Refining a minibinder against a cupin domain protein

A tryptophan on a β-strand is the landmark of this binding site, which lies on a cupin domain-containing protein from Actinomycetota. The site also includes acidic loops, basic side chains and a short leucine-bearing helix. All structures and binding outcomes here are computational predictions, and none comes from an experiment.

Target sequence: MHHLNVAACEFEYDDSDPAGYRCGVVRAGALLAAKETAIKLYEIPPGESLCPYHYEYAEEWLFVIEGEVAVRTPDGEQGVRSGALVCFSAGPDGAHKLTNRSAQPSRVILFSSSREPAIAVYPDSDKIGVWPGDDRDSVMLRRSDGDVPYYDGEV

Starting sequence of the 71-residue binder: MRYDDLTPEEKEAVRQGDSRPLLRRILEFLREAREENRESGTLESPYSRLSKEERKVLKKHGYGKHSKRNF

Structure prediction before any mutation:
């Protein structure tokens, strides 16, 4: 049995991440050999955001280990601090974006199922991502480019 | 390296901007490496073994650090 101390982790940064989304990660699910759930720890530097504003069709949980993070939802933006636990519902009402607007790093856990088929919708950029489980059929689409009638192209 | 495993046709597709052939090889590598680590008891993410270019392909297709896949 292996374990991680979520209060004392070394976060990995990736230089290829775009500005505004440069966060450190600990891939806890991979390190601990999780199969059905995904757990990742993140360090969000001041001014950075974790993910673009999005929702999925699975529940996602946020726990704030240390510091604070601003959480944008359909209801507006609200700050949460160390010890906060939040559930983002499946569907549009669970849309969220996490941003560190403080002067100190924040550290969080994100937890969800790792099941496929999986869908994410990105309202700010009009995108939909689909990961069916067969990578031949995975797509990231601009929704305005692809909303076609059901029988279009059929014979 | 994963690029080197592509067929000439696949390499040409990648050079013309179609990253799908490379994506499939990266995902196959990650799956296999995870199984090897599980069997050997190695505490390592296979993601660390990817080049920067390979990581960009993952991110382009939504398999970046926020992916629900355990790699």
């Amino acid at each position: 049995m292996h374990h991680l101390n979520v209060a004392a982790c070394e976060f990995e940064y990736d230089d290829s991440d775009p500005a505004g989304y440069r966060c450190g990660v600990v891939r806890a699910g991979a390190l601990l050999a999780a199969k059905e759930t995904a757990i990742k720890l993140y360090e969000i530097p001041p001014g950075e955001s974790l993910c673009p504003y999005h929702y999925e069709y699975a529940e996602e949980w946020l726990f704030v280990i240390e510091g604070e993070v601003a959480v944008r939802t359909p209801d507006g933006e609200q700050g949460v601090r160390s010890g906060a636990l939040v559930c983002f519902s499946a569907g549009p009402d669970g849309a969220h974006k996490l941003t560190n607007r403080s002067a100190q790093p924040s550290r969080v856990i994100l937890f969800s199922s790792s099941r496929e088929p999986a869908i994410a919708v990105y309202p700010d950029s009009d995108k939909i991502g689909v990961w069916p489980g067969d990578d031949r059929d995975s797509v990231m689409l601009r929704r305005s480019d692809g909303d076609v009638p059901y029988y279009d192209g059929e014979v | 390296m994963r690029y080197d495993d592509l067929t000439p046709e696949e390499k040409e597709a990648v050079r013309q901007g179609d990253s799908r052939p490379l994506l499939r090889r990266i995902l196959e590598f990650l799956r296999e490496a995870r199984e090897e680590n599980r069997e050997s008891g190695t505490l390592e993410s296979p993601y660390s073994r990817l080049s920067k270019e390979e990581r960009k392909v993952l991110k382009k297709h939504g398999y970046g650090k926020h992916s629900k896949r355990n790699f």

The binder meets the target through its second and third helices, the loop between them and its C-terminal tail. Each variant is built on, and compared with, the best design so far, called the reference.

Tyr47→His alters a residue in the binder's connecting loop that hydrogen-bonds to target Asp14 and rests against target Arg27. The substitution should leave predicted binding about the same, so it is not kept. Histidine still lies against Arg27 and now hydrogen-bonds to it instead of Asp14, plausibly a near-even trade.

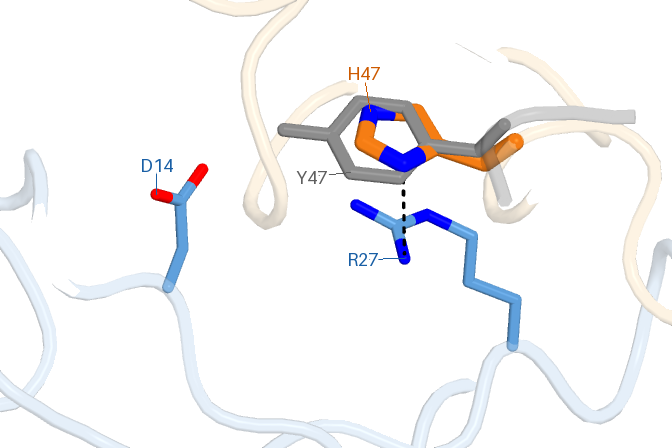
Tyr47→His beside target Asp14 and Arg27, with the old side chain gray, the new one orange and target residues blue. These views use one predicted model apiece and draw its polar contacts as dashes; a bond that most other predictions lack is treated as absent in the text.

Lys56→Arg changes a third-helix residue that leans on target Ser16. The modelled consequence for complex formation is negligible, and the lysine stays. Arginine only grazes Ser16 but preserves the charge, which suggests that this packing contributes little.

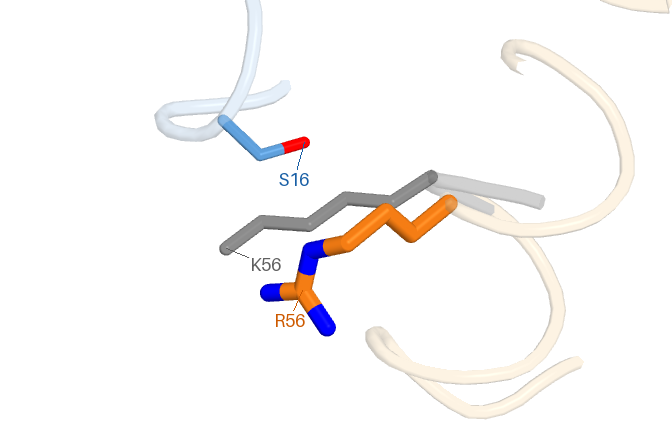
Lys56→Arg next to target Ser16.

Arg20→Lys, in the second helix, replaces a side chain that hydrogen-bonds to the backbone of target Ser138. Relative to the reference, predicted binding holds steady, and the arginine remains. Lysine makes the same bond, so arginine's broader guanidinium group appears unnecessary.

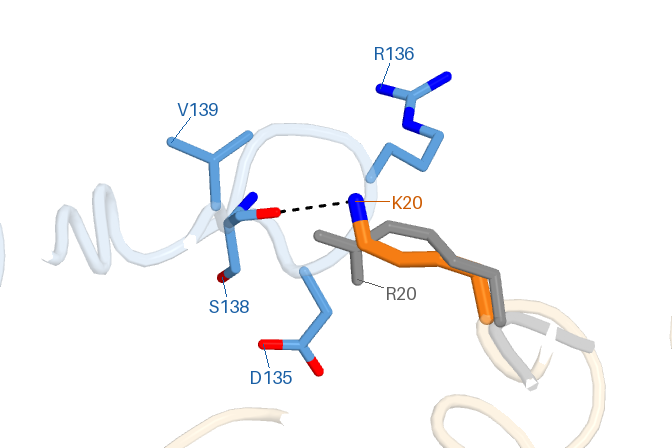
Arg20→Lys with target Asp135, Arg136, Ser138 and Val139.

Leu43→Trp enlarges a loop residue that sits against target His2. The expected effect on affinity is strongly detrimental, and the variant is discarded. No reliable arrangement of the complex emerges, so the cause is uncertain, though the rigid indole ring may be too large for the space.

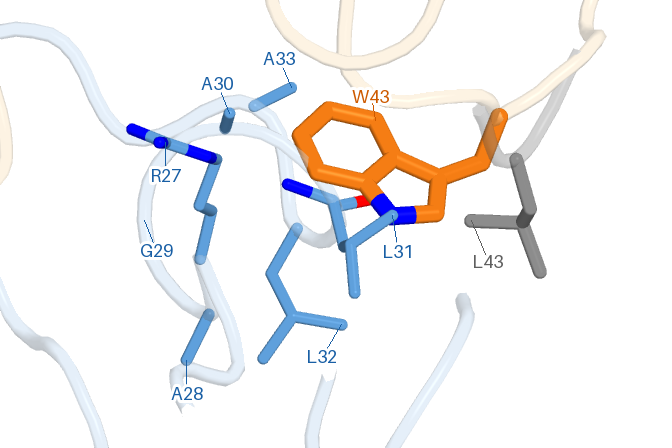
Leu43→Trp laid onto the reference pose, near target residues Arg27 through Ala33.

Gly62→Ile adds a side chain at the start of the tail, where glycine just brushes target Trp131 and Met140. With isoleucine in the sequence, computed affinity is lower, so glycine is retained. The binder cannot be placed with confidence. A branched side chain may crowd the target or restrict a backbone bend that glycine allows.

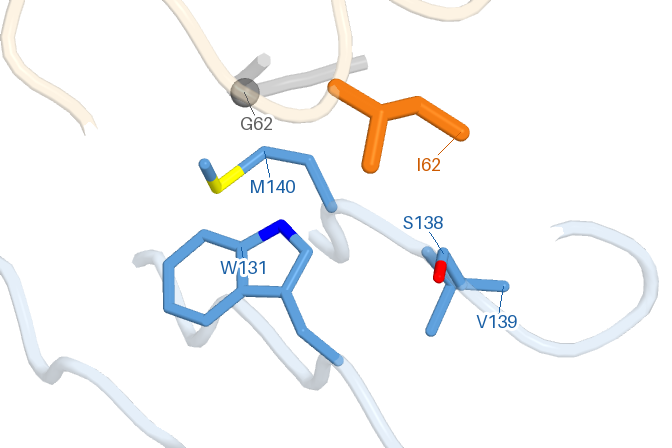
Gly62→Ile near target Trp131, Ser138, Val139 and Met140.

Arg69→Pro replaces a tail residue that forms salt bridges with target Glu116 and Asp135. This variant is predicted to be on par with the reference and is not adopted. Proline hardly meets the target, but binder Arg31 picks up a salt bridge to Glu116, which may offset the loss.

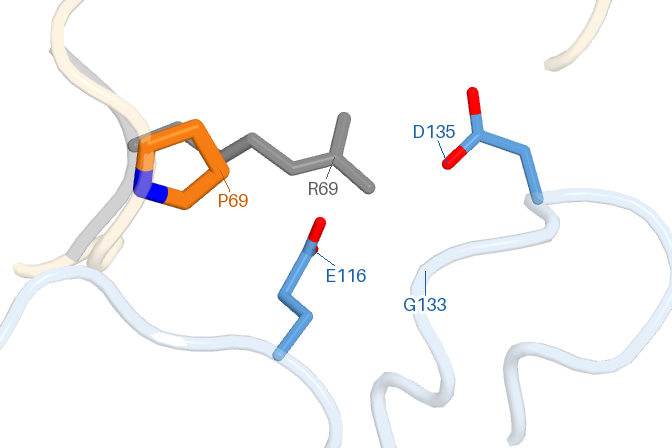
Arg69→Pro with target Glu116, Gly133 and Asp135.

Lys52→Tyr puts an aromatic ring on the third helix, where lysine forms a salt bridge with target Asp15. The substitution should make modelled binding much weaker, and it is rejected. There is no dependable pose to inspect, but a neutral tyrosine cannot supply the charge pairing, which is a likely cause.

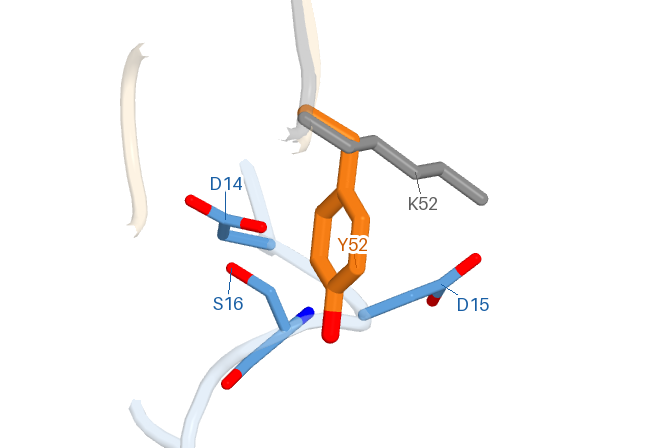
Lys52→Tyr overlaid on the reference pose, beside target Asp14, Asp15 and Ser16.

Ser67→Gln lengthens a tail residue whose backbone hydrogen-bonds to target Lys40. The predicted consequence for complex formation is a large loss, so serine stays. The variant's placement is uncertain. A backbone bond does not itself require serine, so the trouble may be a lack of room for the longer side chain.

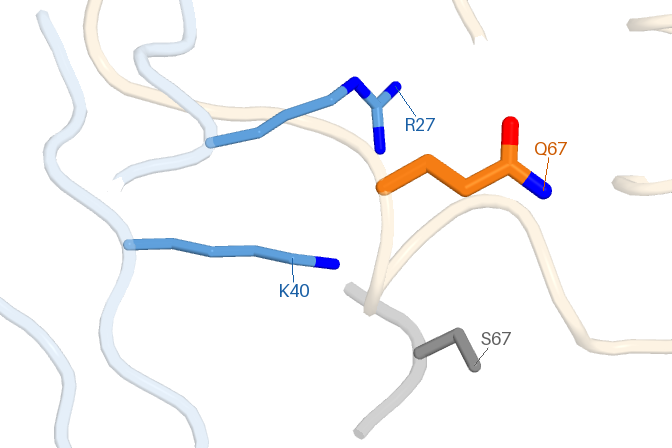
Ser67→Gln laid onto the reference pose, with target Arg27 and Lys40.

Glu44→Tyr changes a loop residue in faint contact with target Leu31. Against the reference, computed binding deteriorates, and the variant is dropped. It yields no trustworthy pose, and glutamate's marginal contact does not explain the decline.

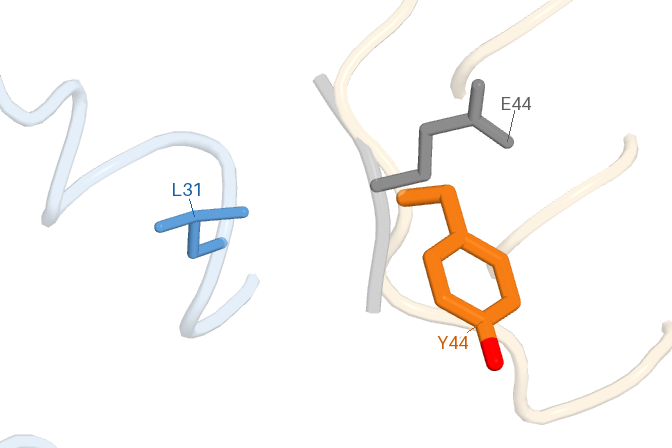
Glu44→Tyr superimposed on the reference pose, near target Leu31.

Ser45→Gln extends a loop residue that only skims target Arg27 and Leu31. No appreciable effect on affinity is expected, and the reference stands. Glutamine settles against target Val26 and Leu31 and hydrogen-bonds to the Arg27 backbone. The cost of immobilizing and dehydrating a flexible polar group may cancel these gains.

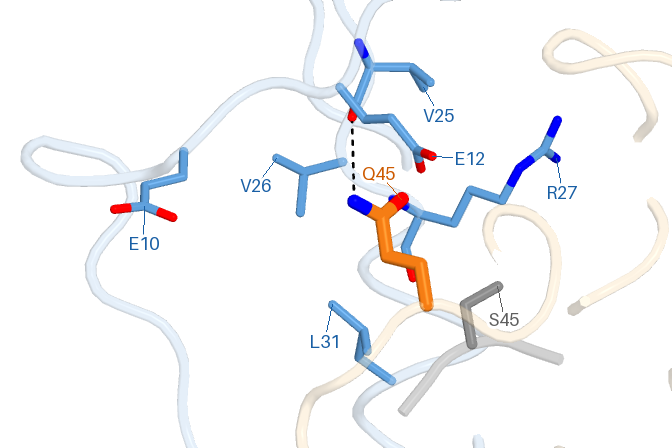
Ser45→Gln among target residues including Val26, Arg27 and Leu31.

Arg69→Asp reverses the charge of the tail residue paired with target Glu116 and Asp135. Once aspartate is in place, predicted affinity is higher, and this variant becomes the reference. Asp69 lightly touches target Lys40, binder Asn70 gains packing with target Ala38, and binder Arg38 takes over from Arg34 in bonding to the backbone of target Ala34. Binder His66 loses a hydrogen bond to target Tyr42. Since proline also removes the arginine without benefit, the gain probably reflects aspartate itself, perhaps its attraction to Lys40.

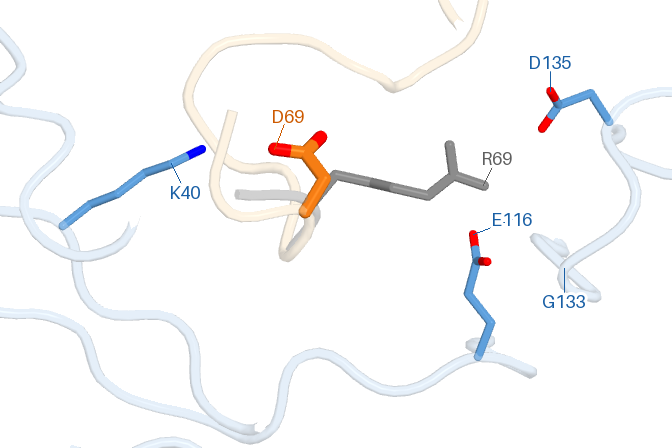
Arg69→Asp with target Lys40, Glu116, Gly133 and Asp135.

Leu43→Ala shortens the loop residue lying against target His2. The variant is expected to bind about as well as the reference, and leucine is kept. Alanine still reaches His2, suggesting that leucine's additional carbons contribute little.

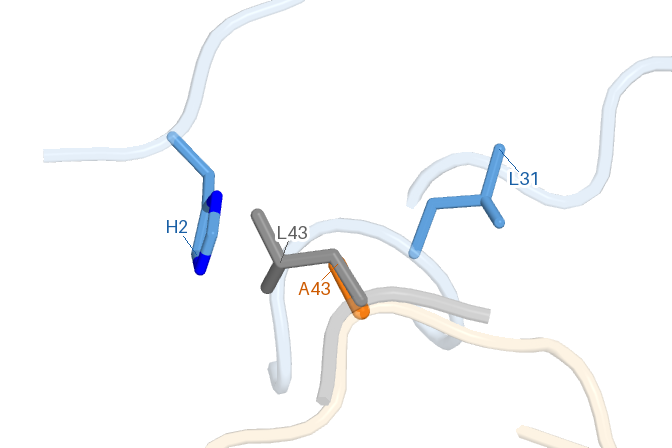
Leu43→Ala beside target His2 and Leu31.

Glu44→Arg reverses a charge in the loop, at the fringe of target Ala30 and Leu31. The substitution should make little difference to modelled binding and is not carried forward. Arginine merely brushes Leu31, so the sign of the charge here seems unimportant.

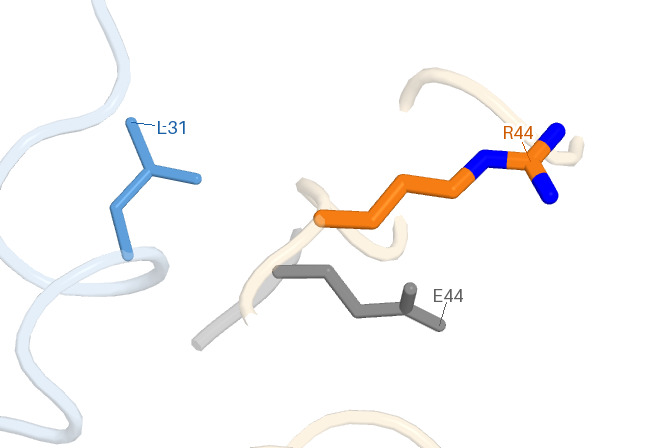
Glu44→Arg near target Leu31.

Arg20→Thr shortens a helix residue that, in the current reference, only grazes target Ser138 and Val139. Complex formation is predicted to be essentially unaffected, and arginine stays. Threonine makes no lasting contact with the target. Together with the lysine variant, this points to a tolerant, peripheral position.

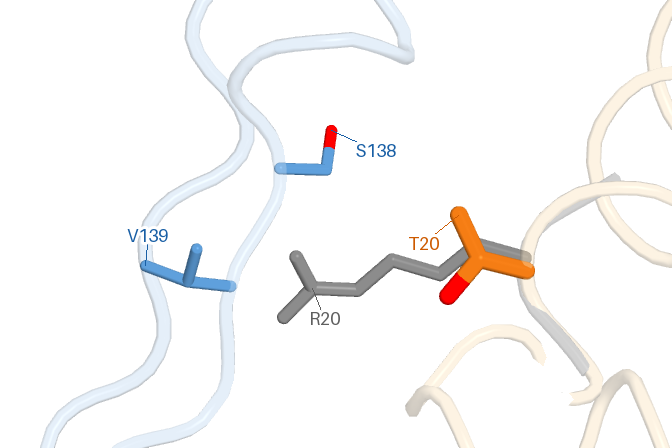
Arg20→Thr with target Ser138 and Val139.

Leu43→Met offers an unbranched side chain where leucine meets target His2. Relative to the reference, predicted binding improves, and Met43 joins Asp69 in the new reference. Methionine contacts target His2, Leu4 and Leu31, while the backbone of binder Gly41 gains a hydrogen bond to His2. Reach combined with flexibility would explain the series: methionine can extend across a nonpolar patch that alanine and leucine cover only partly, without tryptophan's rigid bulk.

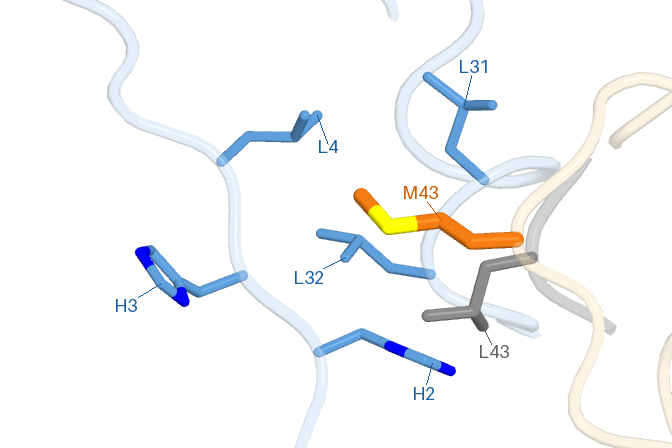
Leu43→Met among target His2, His3, Leu4, Leu31 and Leu32.

Arg24→Leu and Lys68→His are made together. Arg24, in the second helix, scarcely reaches target Asp135. Lys68, in the tail, lies against target Ala38 and Ser112, forms salt bridges with Glu56 and Glu60, and bonds through its backbone to Ser114. With both substitutions present, computed affinity is higher, and both enter the reference. Leu24 rests on target Asp135 and Arg136, while His68 hydrogen-bonds to target Glu116 and nestles against it, Ala118 and Trp131. Other contacts shift too, with binder His66 replacing Lys65 in a backbone bond to target Lys40. The new packing may outweigh the lost salt bridges, but neither substitution can be credited alone.

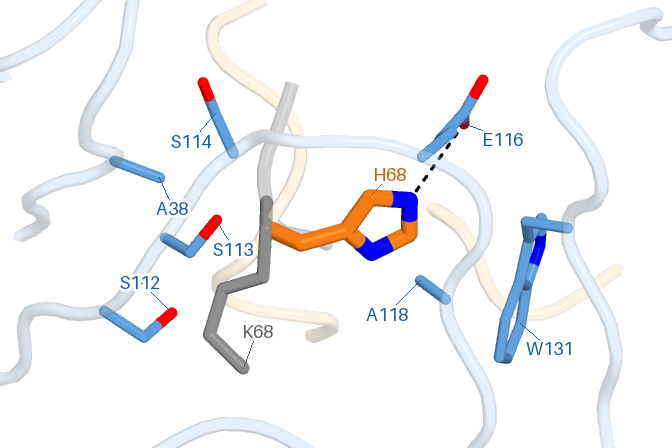
Lys68→His among target residues including Ala38, Ser112, Glu116, Ala118 and Trp131.

Arg34→Ile changes a second-helix residue that has no persistent target contact in the reference. The variant is predicted to be the better binder and is adopted. Isoleucine makes no steady contact either. Elsewhere, binder Ser45 gains packing with target Leu31 and binder Asn70 bonds to the backbone of target Ile39, while binder Ser67 loses hydrogen bonds to target Glu60 and Ser112. These mixed changes do not clearly explain the result, which may arise indirectly within the binder's fold.

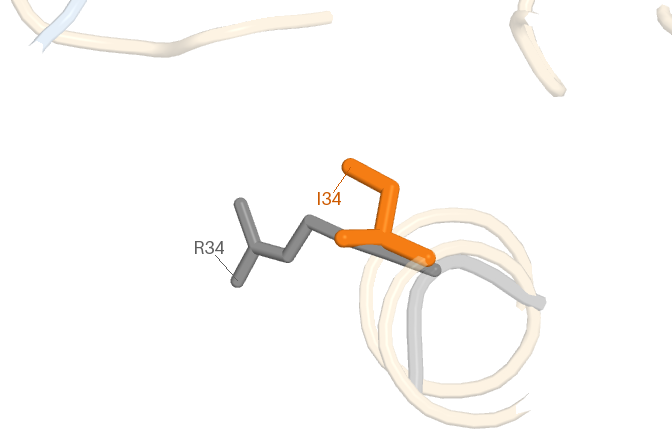
Arg34→Ile, with no target residue close enough to be drawn.

The best design overall carries Arg24→Leu, Arg34→Ile, Leu43→Met, Lys68→His and Arg69→Asp. It is predicted to bind far better than the starting design, and its interface is modelled with confidence.

Final sequence: MRYDDLTPEEKEAVRQGDSRPLLLRILEFLREAIEENRESGTMESPYSRLSKEERKVLKKHGYGKHSHDNF

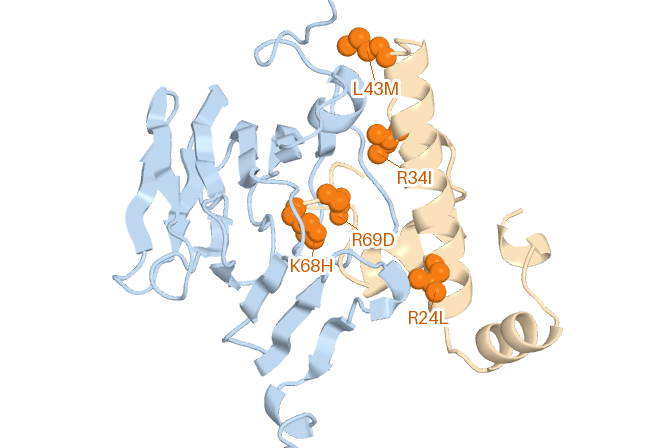
The final complex, with the target pale blue, the binder pale orange and the side chains that differ from the start as orange spheres.

For this target, the predictions favor charges matched to each part of the site. On the third helix, basic residues face an acidic target loop: Lys52 pairs with Asp15, Arg55 with Glu12, and Lys59 with Asp14 and Asp17. Binder Arg31 likewise pairs with target Glu116 and Asp135. Position 69 instead favors aspartate, which forms a salt bridge with target Lys40 in the final model.

They also favor a flexible nonpolar methionine at binder position 43, spanning target His2, Leu4 and Leu31. The rings of binder Tyr63 and His68 meet target Trp131, and binder Asn70 hydrogen-bonds to the backbone of a target strand. His68 is supported only in combination with Leu24, and Ile34 appears to help indirectly. Positions 20, 45, 47 and 56 tolerate the substitutions tried without benefiting. The predictions argue against large aromatic residues at 43 and 44, against trading the charge of Lys52 for tyrosine, and against bulkier replacements for the tail's small Gly62 and Ser67.